# Substitutions in a nanobody against a heme-binding protein

The target is a heme-binding protein from Pseudomonadota.

Target sequence: MRVLMRQSAFALILSGLATPGALAAGSHLVSSQKLDWETATKLASEAVRICAAQGYSVTAAVVDPSGHQQAVVKGDTVPLQSLSVSYRKAYTAFSYGQAFDKNTTSELINAKLAGPENGALNTIPEVLFVPGGVTLRKADHRVIGGLGVSGAPGGDKDEACAKDAVAELQGEFQ

Starting nanobody, numbered sequentially along the chain: QVQLVESGGGLVQVGGSLRLSCVVSGSTFSTALVGWYRQAPGKRREMVADIFSSGSTVYAGSVKGRFTISRDNAKKTSYLQMNNVKPEDTGVYYCRLISSLDYWGQGTQVTVSS

This is the structural model for those sequences.
Amino acid sequence: MRVLMRQSAFALILSGLATPGALAAGSHLVSSQKLDWETATKLASEAVRICAAQGYSVTAAVVDPSGHQQAVVKGDTVPLQSLSVSYRKAYTAFSYGQAFDKNTTSELINAKLAGPENGALNTIPEVLFVPGGVTLRKADHRVIGGLGVSGAPGGDKDEACAKDAVAELQGEFQ
Amino acid sequence: QVQLVESGGGLVQVGGSLRLSCVVSGSTFSTALVGWYRQAPGKRREMVADIFSSGSTVYAGSVKGRFTISRDNAKKTSYLQMNNVKPEDTGVYYCRLISSLDYWGQGTQVTVSS
Repeated sequence: MRVLMRQSAFALILSGLATPGALAAGSHLVSSQKLDWETATKLASEAVRICAAQGYSVTAAVVDPSGHQQAVVKGDTVPLQSLSVSYRKAYTAFSYGQAFDKNTTSELINAKLAGPENGALNTIPEVLFVPGGVTLRKADHRVIGGLGVSGAPGGDKDEACAKDAVAELQGEFQ
Repeated sequence: QVQLVESGGGLVQVGGSLRLSCVVSGSTFSTALVGWYRQAPGKRREMVADIFSSGSTVYAGSVKGRFTISRDNAKKTSYLQMNNVKPEDTGVYYCRLISSLDYWGQGTQVTVSS
């Protein structure tokens, strides 16, 4: 009989919780993924660049799964309110894109999430049901954040810039 | 150069009706969230009604059943029909447009007299 086997078994159990995370069954913790800051910044920059190529100065904001801004890129001449509007579009696309399996704030509007049955949602300061937000998804379709754009001559044009930026960088969302 | 021009404010007797209009220029209107807000003397600005691009509407509890928000996308115009007005409806009414940016009109005064 060896006492070392019991100590090695306890150490292996603790090591199993600290190593290949898929093996942490019974921990009552879950993992979530988000873009790293370099990729989030690149995505926001690309949305600004795509809109700029069309003559639009915009702000792009990326939110992570905490619902907070992770990256913000403000174009050179876009007005100050684009900072709050881009954030609110990104937040809305993230939070309700996940809850209702939608990919854009336009799709959320068309699903009547802004209707009387959901009137309390409009009291949430971060919520904005206006085109220009895109839900960020991994290849397995899990939501990892949101992208919002503000400053083009219409929320539909904001959303087009956001969708094009996501499409260009989608290969980096594994 | 987005402009929001409110009109239709003025004096109205208790129990009367008034229709406010907001004409929008310089922005895409059809995809925008359009709202009416008000500020009574000594109070904070409060939401009265919102109309989304889908046509769905939301009202403050204090005006539900008495006020109706509508929009005419062809005319880039939002309306607030105020029926059965009460003294507490007195205030400055502001049009709000959220499209790519967040815009406010100059406000129009509504005064409910007995």

All structures and binding effects here are computed rather than measured, and may be mistaken.

## L33→F/S100→V

In the nanobody, L33 of CDR1 rests against target V130, while S100 of CDR3 hydrogen-bonds with target S150, G151, A152 and D158. The variant is strongly disfavored by the calculation, so the starting design remains the reference. No reliable binding mode emerges. Losing the serine hydroxyl is a plausible cause, though the larger phenylalanine may contribute.

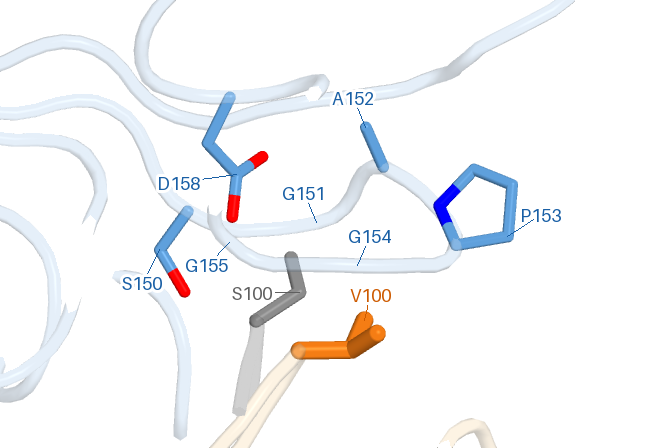
S100→V beside target S150, G151, A152 and D158, with the old side chain gray, the new one orange and target residues blue. Each close-up shows one of several predicted models, with close polar atoms joined by dashes; only those that persist from model to model count as bonds in the text.

## S99→D/D102→R

Both positions lie in CDR3: S99 grazes target K89, G155 and nearby residues, and the D102 backbone hydrogen-bonds to target Q81. This pair comes out behind in the prediction and is dropped. D99 bonds to target K89 and G155, while R102 keeps the Q81 bond but approaches target R88. Repulsion between the arginines may outweigh the new bonds.

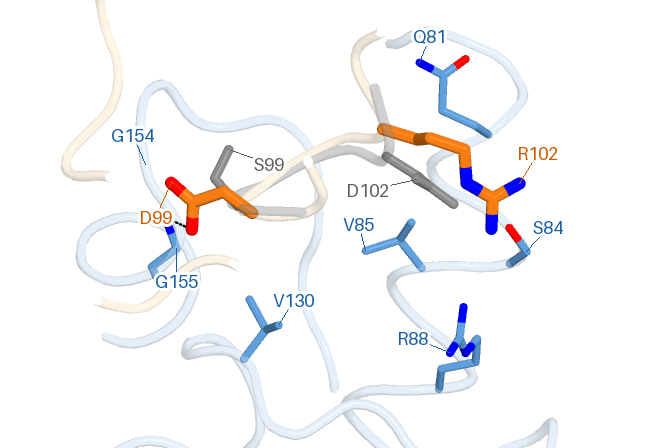
S99→D/D102→R with target Q81, R88, G154 and G155.

## F52→I/S54→N

In CDR2, F52 lies against target A114, N122 and F129, and S54 against target I109. Predicted affinity is higher, and the variant becomes the reference. I52 retains only the F129 contact, but N54 hydrogen-bonds to the backbone of I109 and A114. The amide's longer reach may compensate for the lost aromatic packing, although neither substitution is tested alone.

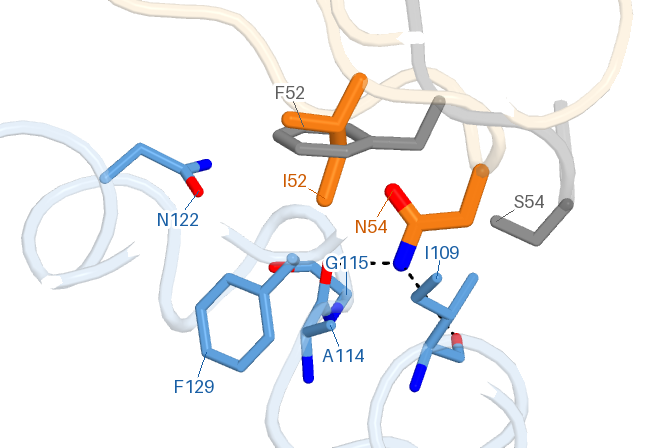
F52→I/S54→N with target I109, A114, N122 and F129.

## T57→V/S99→D

T57 in CDR2 only brushes target G119, and S99 now bonds through its backbone to target K89. The variant outperforms the reference in silico, and both substitutions are carried forward. V57 remains peripheral. D99 keeps the K89 bond, packs against target G154 and bonds to the G155 backbone, while binder S100 loses its bond to target D158. A carboxylate accepting a backbone hydrogen bond is the likelier source of the gain, which also casts suspicion on R102 in the earlier pairing.

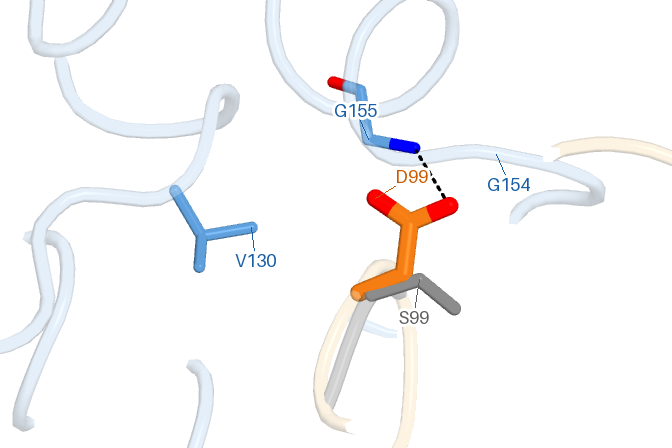
S99→D with target V130, G154 and G155.

## N54→G/L101→K

In this reference, N54 leans on target I109, and L101 of CDR3 nestles among target P79, S82 and G151. Predicted affinity is much lower, so the reference stands. G54 makes almost no contact, and K101 keeps P79 and G151 but loses S82. Removing one side chain and putting a charge into an uncharged niche could each be costly.

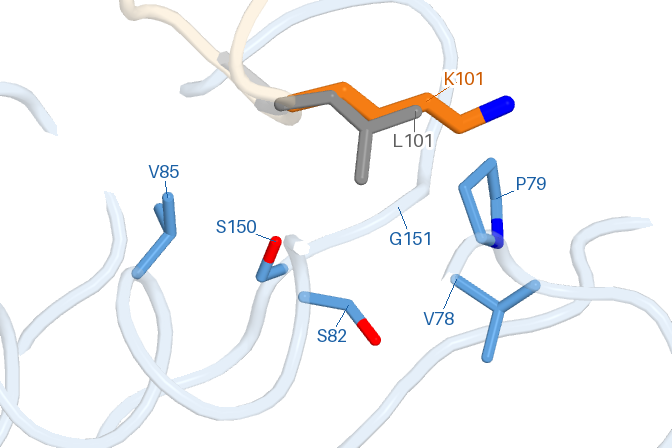
L101→K with target P79, S82 and G151.

## D99→A/S100→L

Binder D99 engages target K89, G154 and G155, while S100 hydrogen-bonds along target S150, G151 and A152. The variant is far inferior by the score and is discarded. The nanobody cannot be placed with confidence. Neither new side chain can hydrogen-bond, and leucine is probably too large to sit so close to the target backbone.

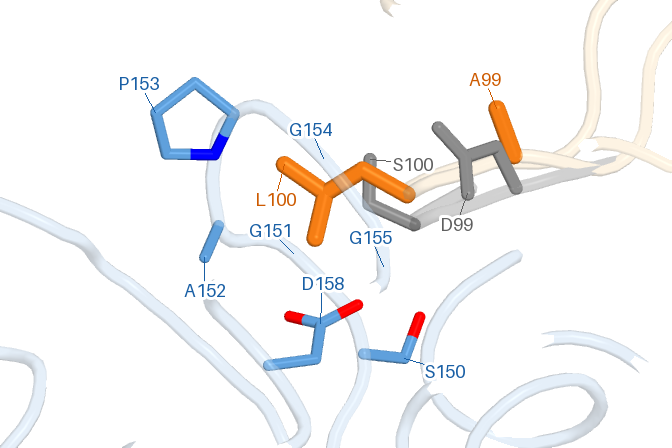
D99→A/S100→L laid onto the earlier design's pose, with target S150 through G155 and D158.

## S56→L/L101→S

S56 in CDR2 touches target A114, and L101 fills the niche at target P79, S82 and G151. This variant falls far behind in the prediction and is not kept. L56 adds target G115, but S101 hardly reaches its surroundings. Serine likely leaves empty the space that leucine occupies.

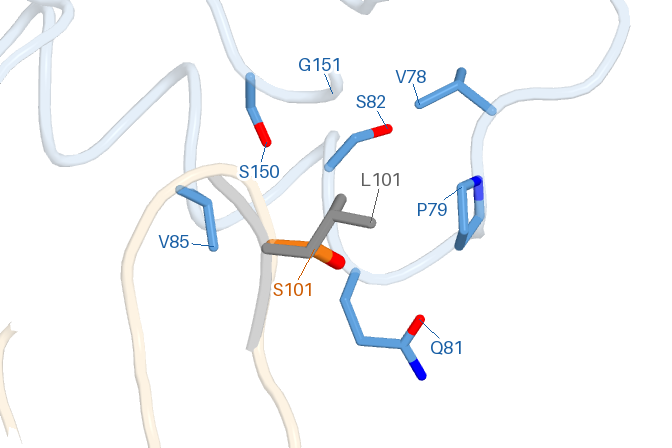
L101→S with target P79, Q81, S82 and V85.

## S56→K/D99→Y

These substitutions replace the serine beside target A114 and the aspartate bonded to target K89 and G155. The calculation heavily disfavors them, leaving the reference unchanged. There is no trustworthy complex to inspect. A bulky ring seems a poor substitute for the carboxylate at G155, though the lysine's role is unresolved.

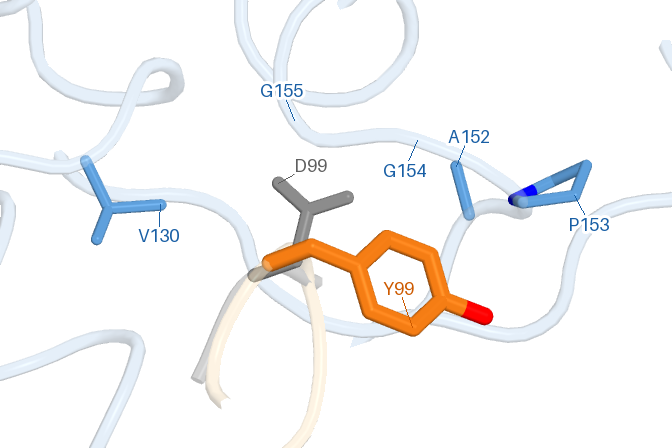
D99→Y with target V130, G154 and G155.

## T28→I/L101→D

T28 in CDR1 skims target P153 and G154, whereas L101 packs against target P79, S82 and G151. The variant underperforms badly in silico and is set aside. I28 stays marginal, and D101 holds only P79. Lost packing and the cost of stripping water from a carboxylate probably account for much of the drop.

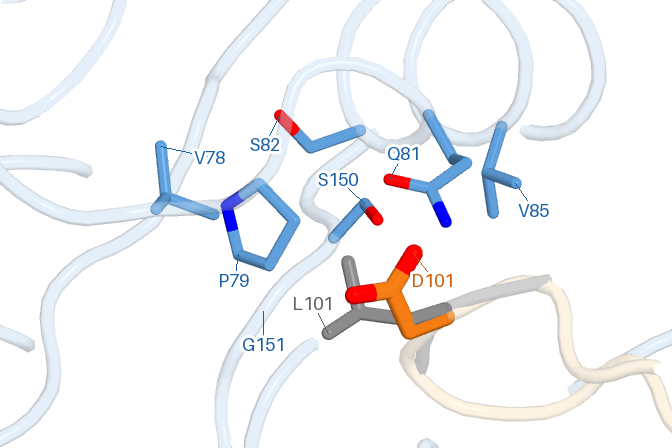
L101→D with target P79, S82 and G151.

## S27→F/S56→A

S27 in CDR1 has no consistent target contact, and S56 touches target A114. Predicted affinity is essentially unchanged, and the reference is retained. F27 also stays off the target, A56 shifts to target P116, and binder D99 loses its packing against target G154. The hydroxyl at 56 appears dispensable in this setting.

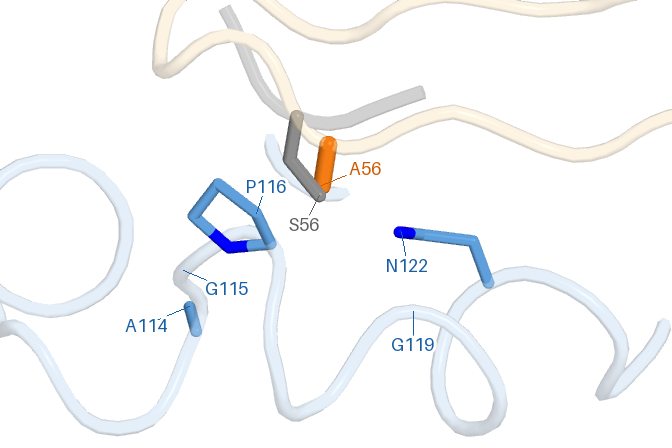
S56→A with target A114, G115 and P116.

## L101→K/D102→N

These CDR3 neighbors cover one target patch, L101 meeting P79, S82 and G151, and D102 meeting Q81. By the score the variant is greatly inferior, and it is dropped. Its position on the target is uncertain, so contacts offer no explanation. A second large loss involving K101 nevertheless suggests that lysine suits this niche poorly.

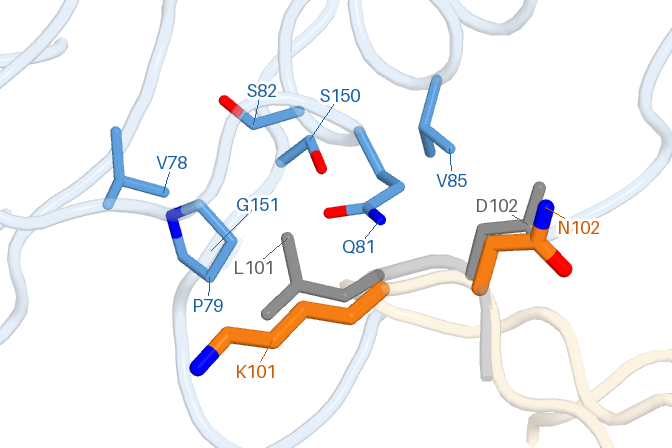
L101→K/D102→N with target P79, Q81, S82 and G151.

## S56→H/D99→R

Binder S56 sits against target A114, and D99 against target K89, G154 and G155. The prediction puts this variant far behind the reference, which stays. No dependable arrangement is found. Arginine cannot accept a hydrogen bond as aspartate does and might be repelled by K89, though histidine could share the responsibility.

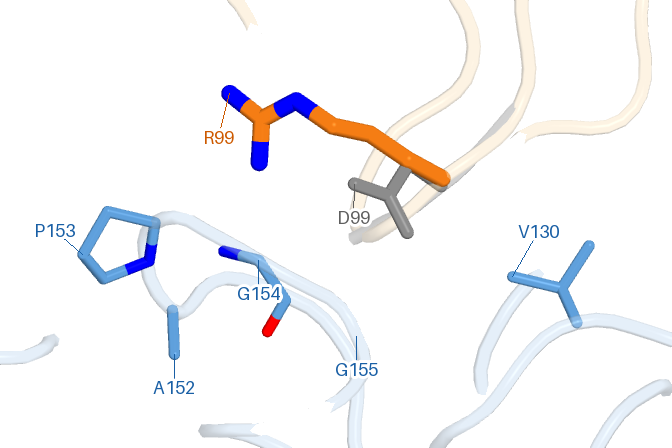
D99→R with target V130, G154 and G155.

## L33→R/S56→T

L33 now makes only glancing contact with target L128 and V130, and S56 still touches target A114. The variant comes out ahead in the prediction and becomes the reference. R33 hydrogen-bonds to the backbone of target N122 and V127, despite lying near target R88. T56 bonds to the A114 backbone and packs against target G115 and P116. Both turn modest contacts into backbone hydrogen bonds, so either or both may supply the gain.

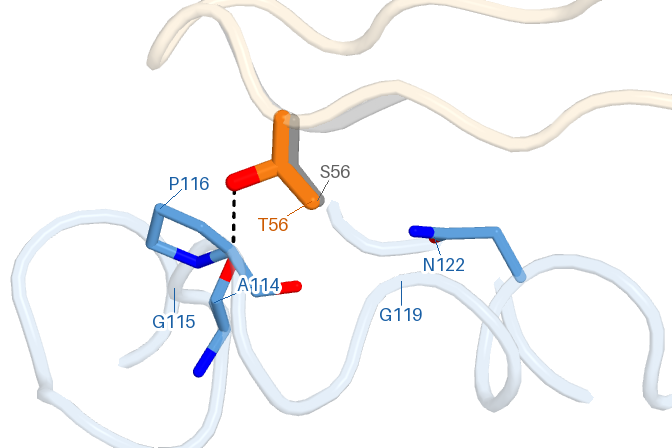
S56→T with target A114, G115 and P116.

## D99→E/S100→R

Binder D99 bonds to target K89 and G155, and S100 to target S150, G151 and A152. Predicted affinity is far lower, and neither substitution is kept. The complex is too uncertain to interpret. Glutamate preserves the charge but adds length, and arginine is much larger than serine, so crowding against the target loop is a reasonable guess.

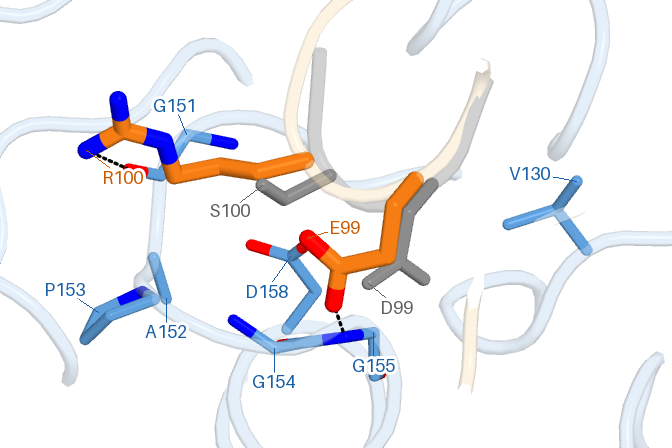
D99→E/S100→R with target G151 through G155 and D158.

## R33→S/T56→W

R33 bonds to the target backbone at N122 and V127, as T56 does at A114. This variant is disfavored by the calculation, and the reference holds. S33 merely grazes target V130, W56 spreads over target L113, N118, G119 and F129, and binder N54 loses its A114 bond. The new aromatic packing apparently does not repay the missing hydrogen bonds.

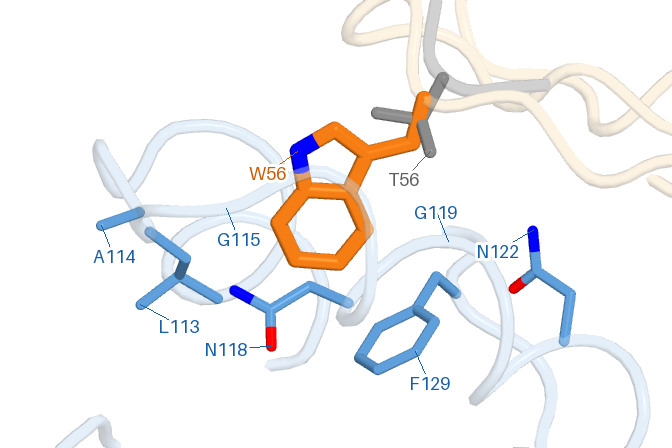
T56→W with target L113, N118, G119 and F129.

## N54→S/D102→R

N54 bonds to the backbone of target I109 and A114, and D102 rests on target Q81. In silico the variant underperforms by a wide margin and is rejected. S54 loses both bonds, probably because it is too short. R102 makes a backbone bond to Q81, while binder S100 loses its backbone bond with target G151. Both variants containing R102 fare poorly, but neither isolates it.

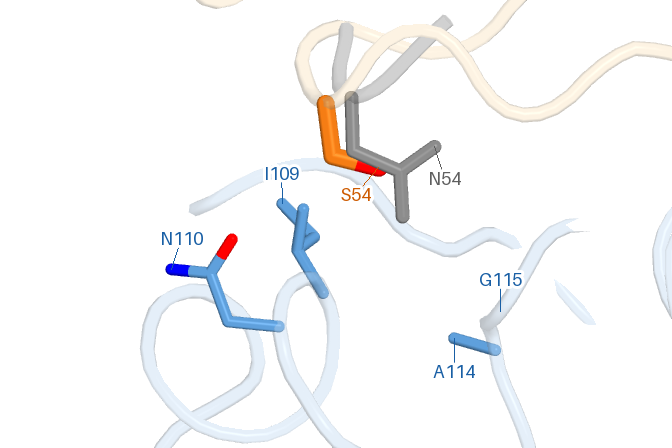
N54→S with target I109, N110 and A114.

## S53→A/L101→F

S53 in CDR2 lightly touches target I109, and L101 lies among target P79, S82 and G151. The calculation strongly disfavors the pair, so the reference is unchanged. A53 packs against I109, and F101 gains target V78 but loses S82. The ring may fit less well than a branched chain, though these contacts hardly explain so large a drop.

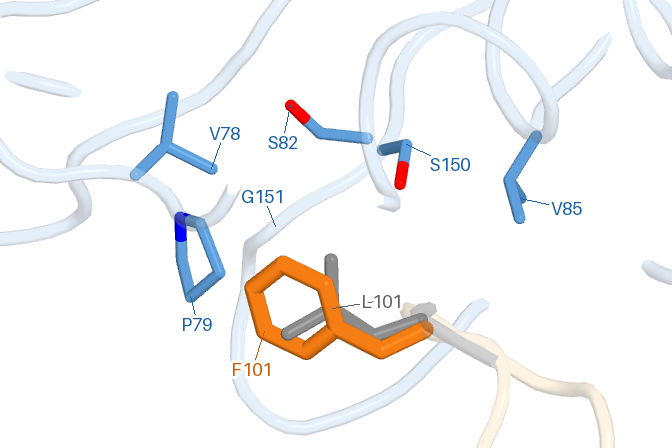
L101→F with target V78, P79, S82 and G151.

## The final design

The best design is the L33→R/S56→T variant, which altogether carries L33→R/F52→I/S54→N/S56→T/T57→V/S99→D. It is far superior to the starting nanobody by the score, and its interface is predicted with confidence.

Final sequence: QVQLVESGGGLVQVGGSLRLSCVVSGSTFSTARVGWYRQAPGKRREMVADIISNGTVVYAGSVKGRFTISRDNAKKTSYLQMNNVKPEDTGVYYCRLIDSLDYWGQGTQVTVSS

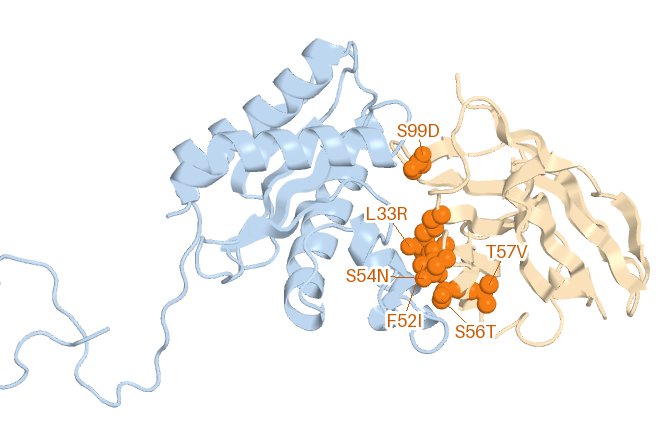
The final complex, with the target pale blue, the binder pale orange and side chains that differ from the start as orange spheres.

## What this target wants from a binder

The predictions favor polar side chains that reach the target's backbone, alongside a well-fitted hydrophobic anchor. In CDR3, that means aspartate at 99 and a small serine at 100 against the target's S150–G155 stretch, with leucine at 101 among target P79, S82 and G151. Binder I98 and D102 flank these, touching target L128 and Q81 respectively.

In CDR1 and CDR2, the favored combination is a long arginine at 33 reaching target N122 and V127, asparagine at 54 for target I109 and A114, and threonine at 56 for target A114–P116.

The predictions argue against bulky or nonpolar replacements at binder 99 and 100, charged, small or aromatic residues at 101, short side chains at 33 and 54, and arginine at 102 near target R88. Because every variant changes two positions, these single-position preferences remain inferences.